How does a binder grip a surface where greasy side chains lie among charged ones and backbone groups need hydrogen-bond partners? Covering hydrophobic patches is generally favorable, but stripping water from polar groups has a cost unless something takes its place. That is the problem posed by this largely β-stranded site on small ribosomal subunit protein bS6 from Sphingomonadales, and the binder facing it is a 119-residue nanobody. All structures and binding changes here are computed predictions, not laboratory measurements.

Target sequence: MAHYEHVFLARQDLSQAQVDALAASATEIIEANDGKVTKTETWGLKNLAYKIERNRKAHFVLLNIEGPGSVVAELERQTRINEDVIRYMTIRMDEPEDGPSVMMRKNDRERKKRSDREERN

Starting nanobody: QVQLQESGGGLVQAGGSLRLSCAASGITISDKYVAWYRQTPGKQRERIAIIIFGGIKNYVDSVKGRFTISRDDAKNTMYLQMNSLIPEDTAVYYCNLVRSGDGAGITFWGRGTQVTVSS

Here is the predicted structure of the unmutated complex.
């Protein structure tokens, strides 16, 4: 089991009930994919230091997740298409990859040969 | 070729301060989230500070009130101001960039800088 922190921002014009529904929906996705939400924080409507998709404020929701990496893949897939979510990220909170040398990006490896060269010479 | 270069580490007496810098080359930090991690021998690497979307900062409890993360996008550099240092802060400190929205935690790491706090 790995530990993840997932943070998402919802559009400023949503009601608290709509934000709560987004958090519940994310929890359902996580639980349907062998994950567990160990912490939910709704930080409320916060001012942004810079505009995001025409929002000057956003609703912040944080979830701590335990589960296999596949839970995050499906959560992010569904979150990416949700029009009420303007930004999200997921960070693995335990044993990250050691060093920078072999960080594998599926869509970057064609153009990132120099980072492999720097590490393997 | 992405490089993150930390600087500002070293030996400091308890109660002292250090400012770590991390300069990025080959990648722009302005569209990334920035974080600092630390690691002591025999323990897992710990995220201690992060700036996420909208400029929101988050810290682990052990450093709240003592450490401040910041970024200067024009200089493509992130910082960690560490005040009121205690021996338990002794660790290798790593800067980290996080892409948003894709690929579950795809990140870029610096090489690390040693911070040693003597009692």
């Amino acid at each position: 089991m790995a530990h993840y922190e997932h943070v998402f921002l919802a559009r400023q014009d949503l009601s608290q009930a709509q934000v709560d529904a987004l958090a519940a929906s994310a929890t359902e996705i996580i639980e349907a994919n062998d994950g567990k939400v160990t912490k939910t924080e709704t930080w409320g409507l916060k001012n942004l230091a810079y505009k995001i998709e025409r929002n000057r404020k956003a609703h912040f929701v944080l979830l701590n997740i335990e589960g296999p990496g596949s839970v995050v893949a499906e959560l992010e897939r569904q979150t990416r298409i949700n029009e009420d979510v303007i930004r999200y990220m997921t960070i693995r909170m335990d044993e990250p990859e050691d060093g920078p040398s072999v960080m594998m990006r599926k869509n970057d490896r064609e153009r990132k040969k120099r980072s492999d060269r720097e590490e393997r010479n | 070729q992405v490089q993150l270069q930390e600087s500002g580490g070293g030996l400091v007496q308890a109660g002292g301060s250090l400012r770590l810098s991390c300069a990025a080359s080959g990648i722009t930090i302005s569209d990334k989230y920035v974080a600092w991690y630390r690691q002591t021998p025999g323990k897992q690497r710990e995220r201690i500070a992060i700036i996420i979307f909208g400029g929101i900062k988050n810290y682990v409890d052990s450093v709240k009130g003592r450490f401040t993360i910041s970024r200067d996008d024009a200089k493509n550099t992130m910082y960690l101001q560490m005040n009121s240092l205690i021996p338990e802060d002794t660790a290798v400190y790593y800067c980290n960039l996080v892409r948003s929205g894709d690929g579950a935690g795809i990140t870029f790491w610096g090489r690390g800088t040693q911070v040693t706090v003597s009692s």

Numbering runs sequentially along each chain, not by an antibody scheme. Residues belong to the binder unless marked as the target's.

The first candidate changes CDR3, where Ser100 has no steady target contact and the backbone of Ala104 hydrogen-bonds to target Glu76. Do Ser100Arg and Ala104Ile give better predicted affinity than the starting design has?

Result: Yes, predicted affinity is better, and both are kept. The pose shifts, and Ile104 trades the hydrogen bond for packing against target Tyr4, Val72, Thr90, Ile91 and Arg92, while Arg100 only grazes target Tyr88 and Met89. The larger hydrophobic side chain plausibly helps, but the two substitutions are not separated.

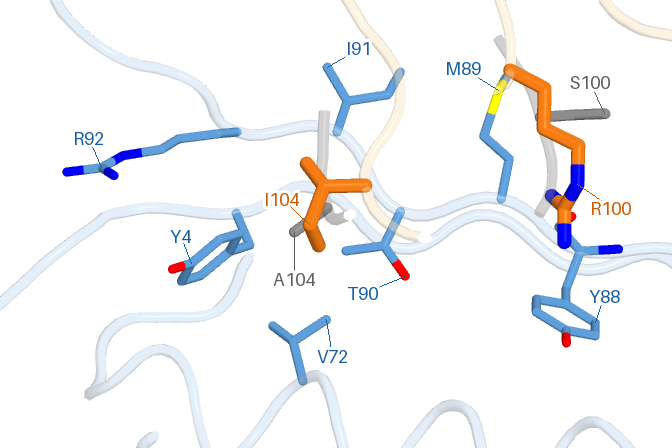
Ala104Ile and Ser100Arg, with old side chains gray, new ones orange, and target residues including Tyr4, Val72 and Met89 blue. Each close-up shows one of several predicted models, with close polar atoms joined by dashes; some don't hold up in repeat predictions, and the text doesn't count them.

Tyr33 in CDR1 rests on target Met89 and Ile91, and Phe53 in CDR2 on target Leu9, Arg87, Tyr88 and Met89. If Tyr33Val and Phe53Trp were the only differences from the best design so far, would predicted binding remain the same?

Result: No, it is predicted to increase, and both carry forward. Val33 still touches target Met89, and Trp53 extends its reach to target Val7. In the shifted pose, framework Tyr37 hydrogen-bonds to target Glu5, and Arg47 forms a salt bridge with target Glu41. Shrinking one side chain while enlarging another may improve the fit.

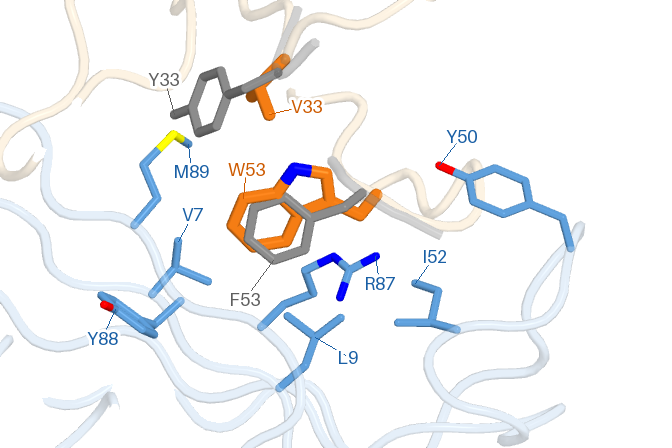
Phe53Trp and Tyr33Val with target Val7, Leu9, Arg87, Tyr88 and Met89.

Ile56 in CDR2 lies against target Lys46 and Phe60. Does Ile56Val make the modelled nanobody bind better?

Result: Yes, predicted binding goes up greatly, and Val56 is kept. It touches the same residues, while Arg100 gains a hydrogen bond to the backbone of target Tyr88. Removing a methyl group may ease crowding, though the contacts hardly explain so large a gain.

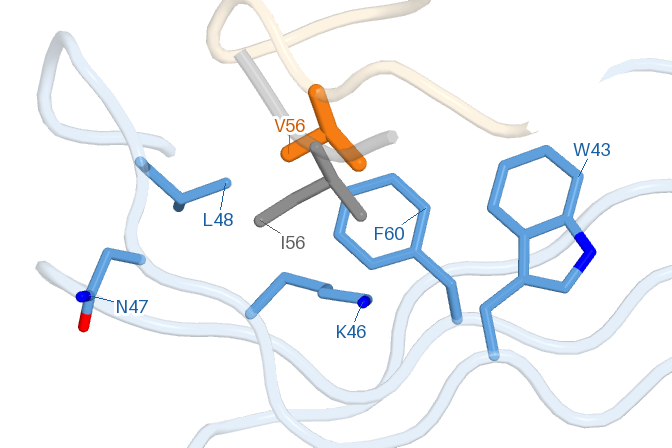
Ile56Val with target Trp43, Lys46 and Phe60.

Gly105 in CDR3 shares a backbone-to-backbone hydrogen bond with target Thr90. Would Gly105Asp leave predicted binding any different?

Result: Yes, binding is predicted to be far weaker, so glycine stays. Asp105 retains that bond, adds another to the same backbone and touches target Met89, but the pose shifts and Trp53 loses target Val7. Confining a carboxylate beside a hydrophobic patch may cost more than the added bond repays.

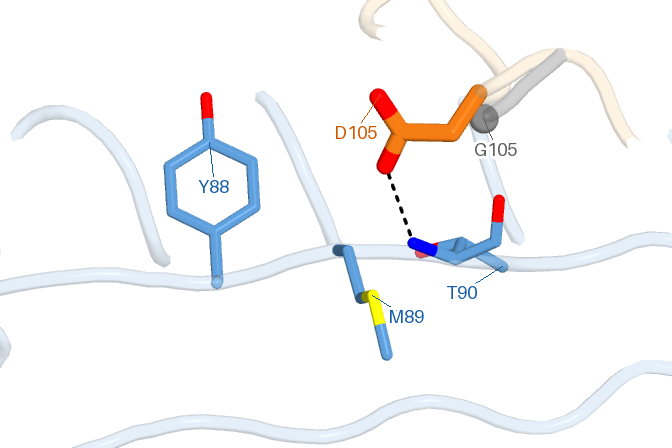
Gly105Asp with target Tyr88, Met89 and Thr90, the old binder laid onto the new pose.

Asp31 in CDR1 has no steady partner. In CDR3, Arg100 contacts target Tyr88 and Met89, Ile106 touches target Asn107, and Thr107 touches target Ile91. Is the interaction likely to be reinforced by Asp31Tyr, Arg100Leu, Ile106Gln and Thr107Tyr?

Result: No, it is predicted to be severely undermined, and none is kept. Tyr31 reaches target Tyr50 and Gln106 hydrogen-bonds to target Asp108, but Leu100 loses the bond to target Tyr88 and Tyr107 leaves target Ile91. The blame cannot be assigned to any one substitution.

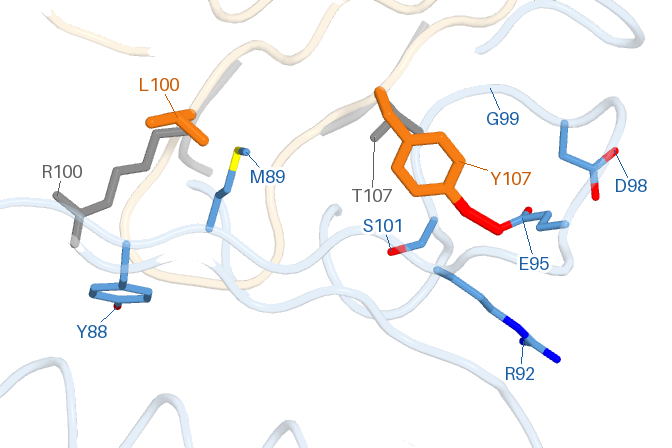
Thr107Tyr and Arg100Leu with target Tyr88, Met89 and Arg92.

Arg99 in CDR3 sits near another positive charge, target Arg111. Does Arg99Asp give better predicted affinity than the best design so far has?

Result: No, predicted affinity is far poorer, and arginine stays. Reversing the charge creates no salt bridge: Asp99 finds no steady partner, and the pose moves. The contacts do not explain the loss, though arginine may support the loop's shape.

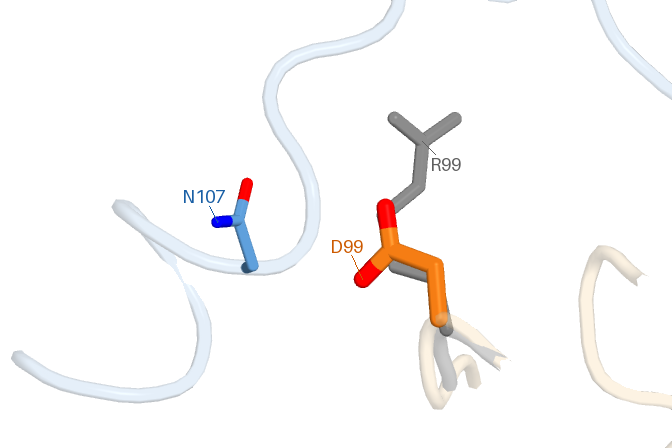
Arg99Asp with target Asn107, the old binder laid onto the new pose.

Along the same loop from Arg99, Gly103 brushes target Glu76 and Thr90. If Arg99Pro and Gly103Ser were the only differences, would predicted binding remain the same?

Result: No, it is predicted to decrease, and both are dropped. Pro99 makes no steady contact, Ser103 only skims target Glu76, and Arg100 loses its bond to target Tyr88. Both substitutions restrict backbone geometry, so either could reshape CDR3.

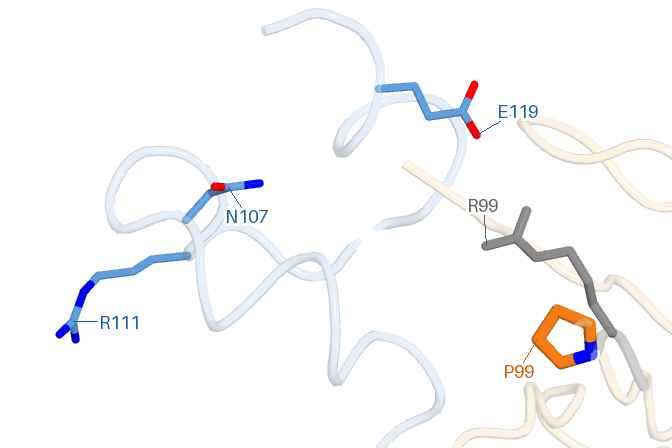
Arg99Pro with target Asn107, Arg111 and Glu119.

Gly55 in CDR2 grazes target Tyr50, while Thr107 rests on target Ile91. Do Gly55Asp and Thr107Phe make the modelled nanobody bind better?

Result: No, it is predicted to bind worse, and the candidate is set aside. Asp55 meets target Ala49, and Phe107 lies against target Arg92 instead of Ile91. The ring may be too bulky here, but its effect is not isolated.

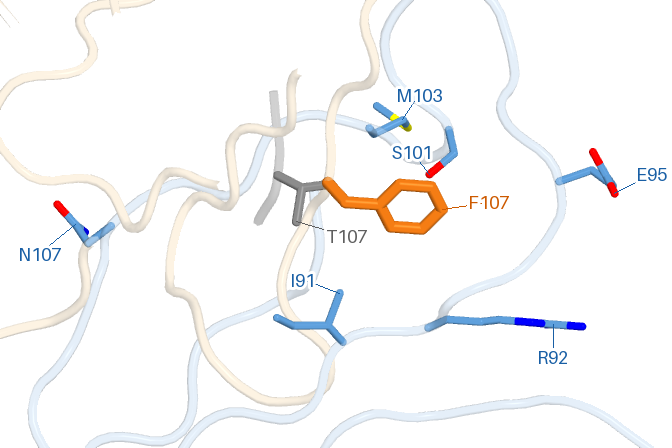
Thr107Phe with target Ile91, Arg92 and Glu95.

Ile50 in CDR2 touches target Trp43. In CDR3, Asp102 has no steady contact, Gly105 bonds to target Thr90, and Ile106 touches target Asn107. Would Ile50Thr, Asp102Val, Gly105Arg and Ile106Met leave predicted binding any different?

Result: Yes, predicted binding is weaker, and none carries forward. Thr50 still touches target Trp43, Val102 remains unengaged, and Met106 brushes target Val102. Arg105 forms a salt bridge with target Glu119 and bonds to the backbone of target Tyr88 as Arg100 lets go, so its gains may be partly an exchange.

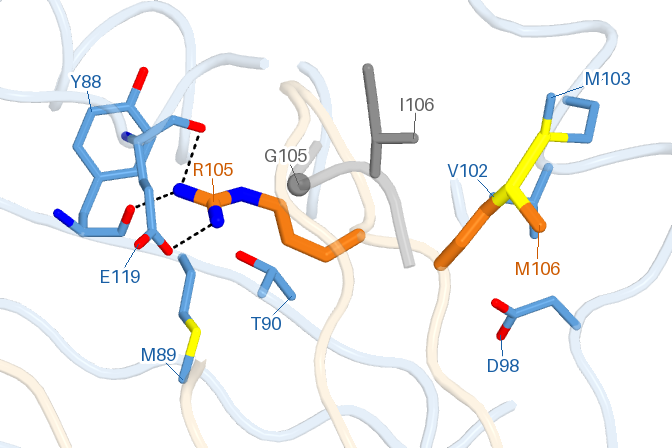
Gly105Arg and Ile106Met with target Tyr88, Thr90, Val102 and Glu119.

Asn58 in CDR2 both packs against and hydrogen-bonds to target Trp43. Is the interaction likely to be reinforced by Asn58Gln?

Result: No, it is predicted to be greatly undermined, so asparagine stays. Gln58 keeps the packing but loses the hydrogen bond, and Arg47 parts from target Glu41. An extra methylene probably puts the same amide in a less useful place.

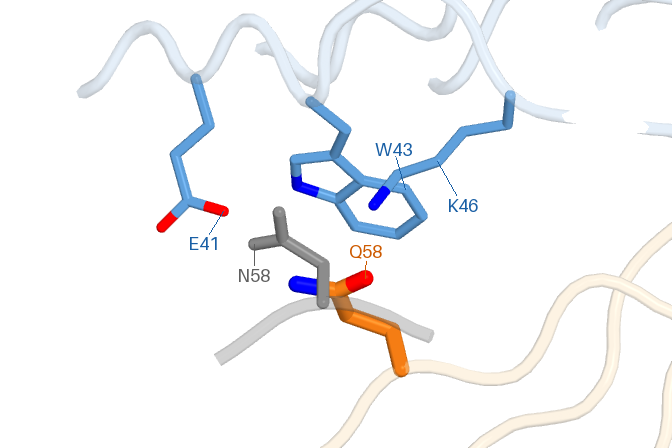
Asn58Gln with target Glu41, Trp43 and Lys46.

Lys32 in CDR1 has no steady partner, Ile50 touches target Trp43, Gly55 skims target Tyr50, and Val98 in CDR3 covers target Met89 and Ile91. Do Lys32Arg, Ile50Val, Gly55Val and Val98Pro give better predicted affinity?

Result: No, predicted affinity is much poorer, and all are discarded. The nanobody adopts a different pose, in which Arg32, Val50 and Val55 lack steady contacts and Pro98 retains only target Ile91. Lost packing and altered loop geometry may both contribute.

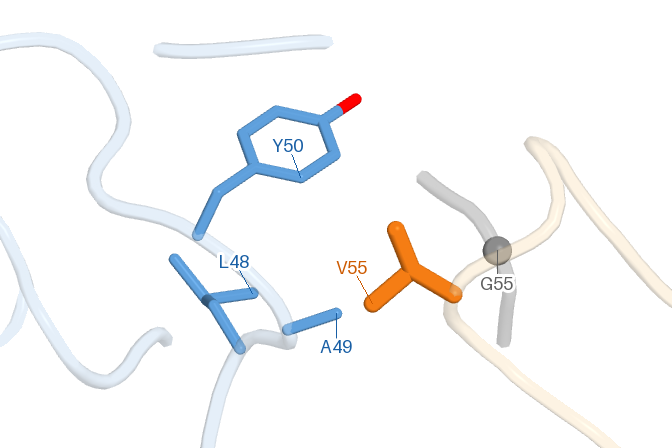
Gly55Val with target Leu48, Ala49 and Tyr50, the old binder laid onto the new pose.

If Ile50Thr, at the contact with target Trp43, were the only difference from the best design so far, would predicted binding remain the same?

Result: No, it is predicted to decrease sharply, and isoleucine stays. Thr50 has no steady contact, Ile52 loses target Val7, and Val56 loses target Lys46. A smaller, more polar side chain seems to support this hydrophobic cluster less well.

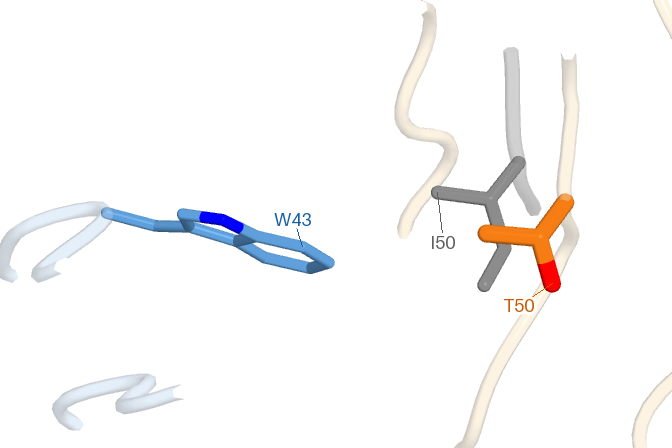
Ile50Thr with target Trp43.

Asn58 hydrogen-bonds to target Trp43, and Gly105 to the backbone of target Thr90. Do Asn58Gly and Gly105Pro make the modelled nanobody bind better?

Result: No, it is predicted to bind far worse, and neither is kept. Both bonds disappear, although Pro105 still touches target Thr90. Glycine has no side-chain amide and proline has no backbone NH, so either could account for the loss.

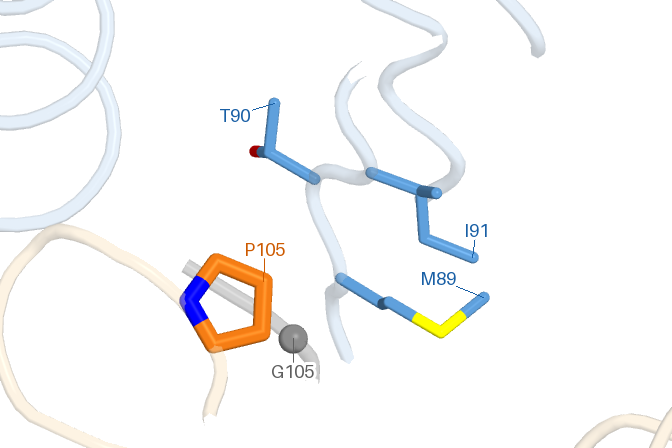
Gly105Pro with target Met89, Thr90 and Ile91.

Would Asn58Trp, which replaces the amide beside target Trp43 with a large aromatic group, leave predicted binding any different?

Result: Yes, predicted binding is far weaker, and Asn58 remains. Trp58 hydrogen-bonds to target Glu41 and packs against target Glu41, Trp43 and Leu62, but Arg47, Ile50 and Ile52 each lose a partner. Its bulk appears to win contacts at its neighbors' expense.

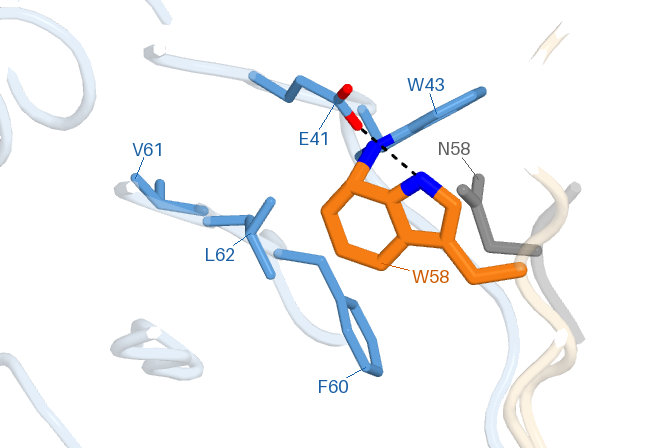
Asn58Trp with target Glu41, Trp43 and Leu62.

Asp31 has no steady contact, while Arg100 bonds to the backbone of target Tyr88 and leans on target Met89. Is the interaction likely to be reinforced by Asp31Gln and Arg100Tyr?

Result: No, it is predicted to be undermined, and both are dropped. Gln31 stays unengaged, and Tyr100 keeps the packing without the bond. Asp102 gains a salt bridge to target Arg80, but Tyr37, Arg47 and Ile50 lose contacts, suggesting a shift that helps one region and costs another.

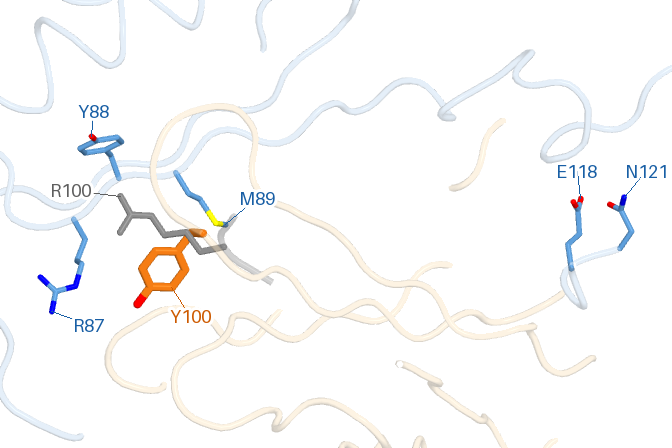
Arg100Tyr with target Arg87, Tyr88 and Met89.

Trp53 covers target Val7, Leu9, Arg87, Tyr88 and Met89, sharing the last two with Arg100. Do the reversions Trp53Phe and Arg100Ser give better predicted affinity?

Result: No, predicted affinity is about equal, and the best design so far stands. Phe53 loses target Val7 and Tyr88, while Ser100 touches target Met89 and hydrogen-bonds to target Arg87, and Gly103 bonds to target Glu76. These bonds may offset the losses, so neither Trp53 nor Arg100 appears indispensable.

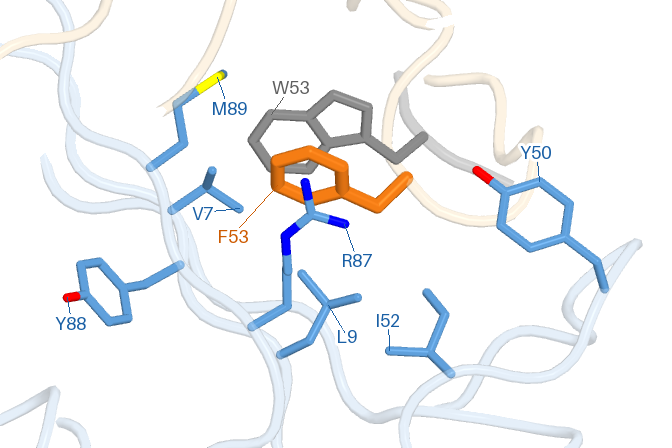
Trp53Phe with target Val7, Leu9, Arg87, Tyr88 and Met89.

Ile52 in CDR2 nestles against target Val7, Trp43 and Phe60. If Ile52Tyr were the only difference, would predicted binding remain the same?

Result: No, it is predicted to increase, and Tyr52 is kept. It preserves that packing and adds a hydrogen bond to target Glu5. A ring tipped with a hydroxyl probably suits a hydrophobic patch with an acidic rim, enough to outweigh Ile50 losing target Trp43, Arg47 losing target Glu41 and Tyr37 losing target Met93.

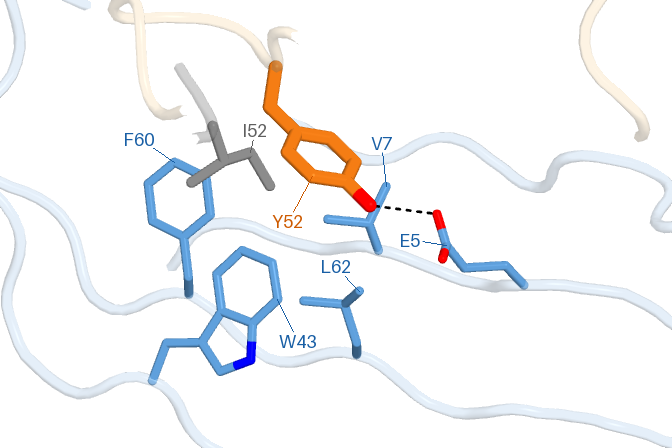
Ile52Tyr with target Glu5, Val7, Trp43 and Phe60.

Thr28 in CDR1 and, in this pose, Thr107 lack steady contacts. Gly55 brushes target Tyr50, and Gly105 bonds to target Thr90. Do Thr28Ser, Gly55Asp, Gly105Ala and Thr107Gln make the modelled nanobody bind better?

Result: Yes, predicted binding goes up, and all are kept. Ala105 preserves the backbone bond while touching target Met89, and Gln107 hydrogen-bonds to the backbone of target Arg92. Ser28 has no steady partner, and Asp55 only skims target Ala49 and Tyr50. The CDR3 contacts offer a plausible explanation, though no substitution is isolated.

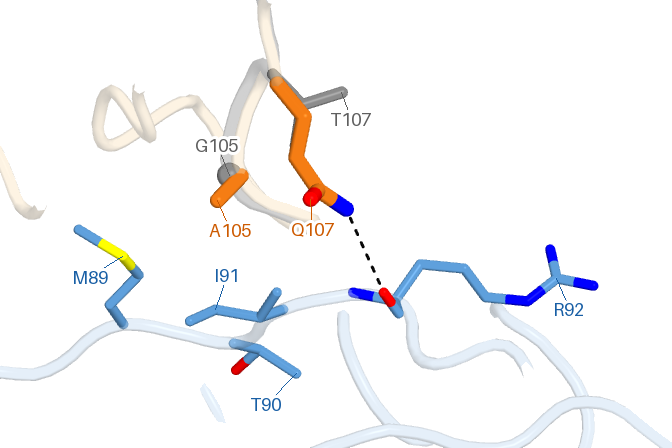
Gly105Ala and Thr107Gln with target Met89, Thr90, Ile91 and Arg92.

This last candidate is the best overall and is predicted to bind far better than the start. It carries Thr28Ser, Tyr33Val, Ile52Tyr, Phe53Trp, Gly55Asp, Ile56Val, Ser100Arg, Ala104Ile, Gly105Ala and Thr107Gln.

Final nanobody: QVQLQESGGGLVQAGGSLRLSCAASGISISDKVVAWYRQTPGKQRERIAIIYWGDVKNYVDSVKGRFTISRDDAKNTMYLQMNSLIPEDTAVYYCNLVRRGDGIAIQFWGRGTQVTVSS

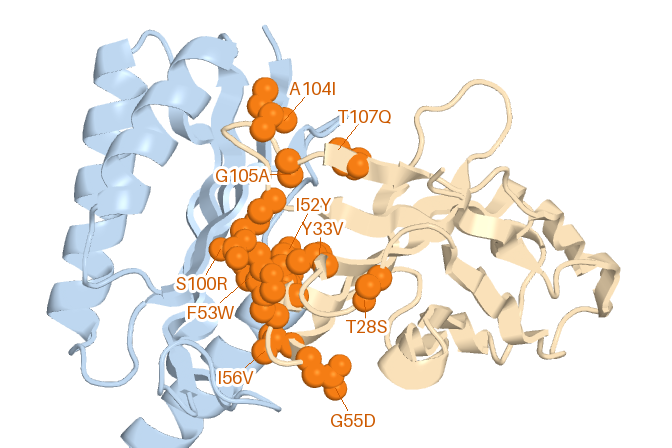
The final complex, with the target pale blue, the binder pale orange and side chains that differ from the start as orange spheres.

Against this target, the predictions favor closely sized hydrophobic side chains bordered by well-placed polar groups. In CDR2, that means tyrosine at 52 for target Val7, Trp43, Phe60 and Glu5, an aromatic ring at 53 over target Leu9 and Met89, compact valine at 56, and asparagine at 58 beside target Trp43. Val33 and Val98 also cover target Met89, while Ile104 reaches target Tyr4 and Val72.

The favored design also engages the target's backbone, through Gly54 at target Ala49, a small residue with a free NH at 105 at target Thr90, and Gln107 at target Arg92. Around these, Arg45, Arg47, Asp61 and Asp102 form salt bridges with target Asp94, Glu5, Arg105 and Arg80, respectively.

The predictions disfavor larger residues at 58, threonine at 50, and aspartate at 99 or 105. Prolines in CDR3 and aromatic rings at 100 or 107 also fare poorly, though only tested alongside other substitutions. Above all, they argue against side chains that gain contacts of their own by unseating the rest of the interface.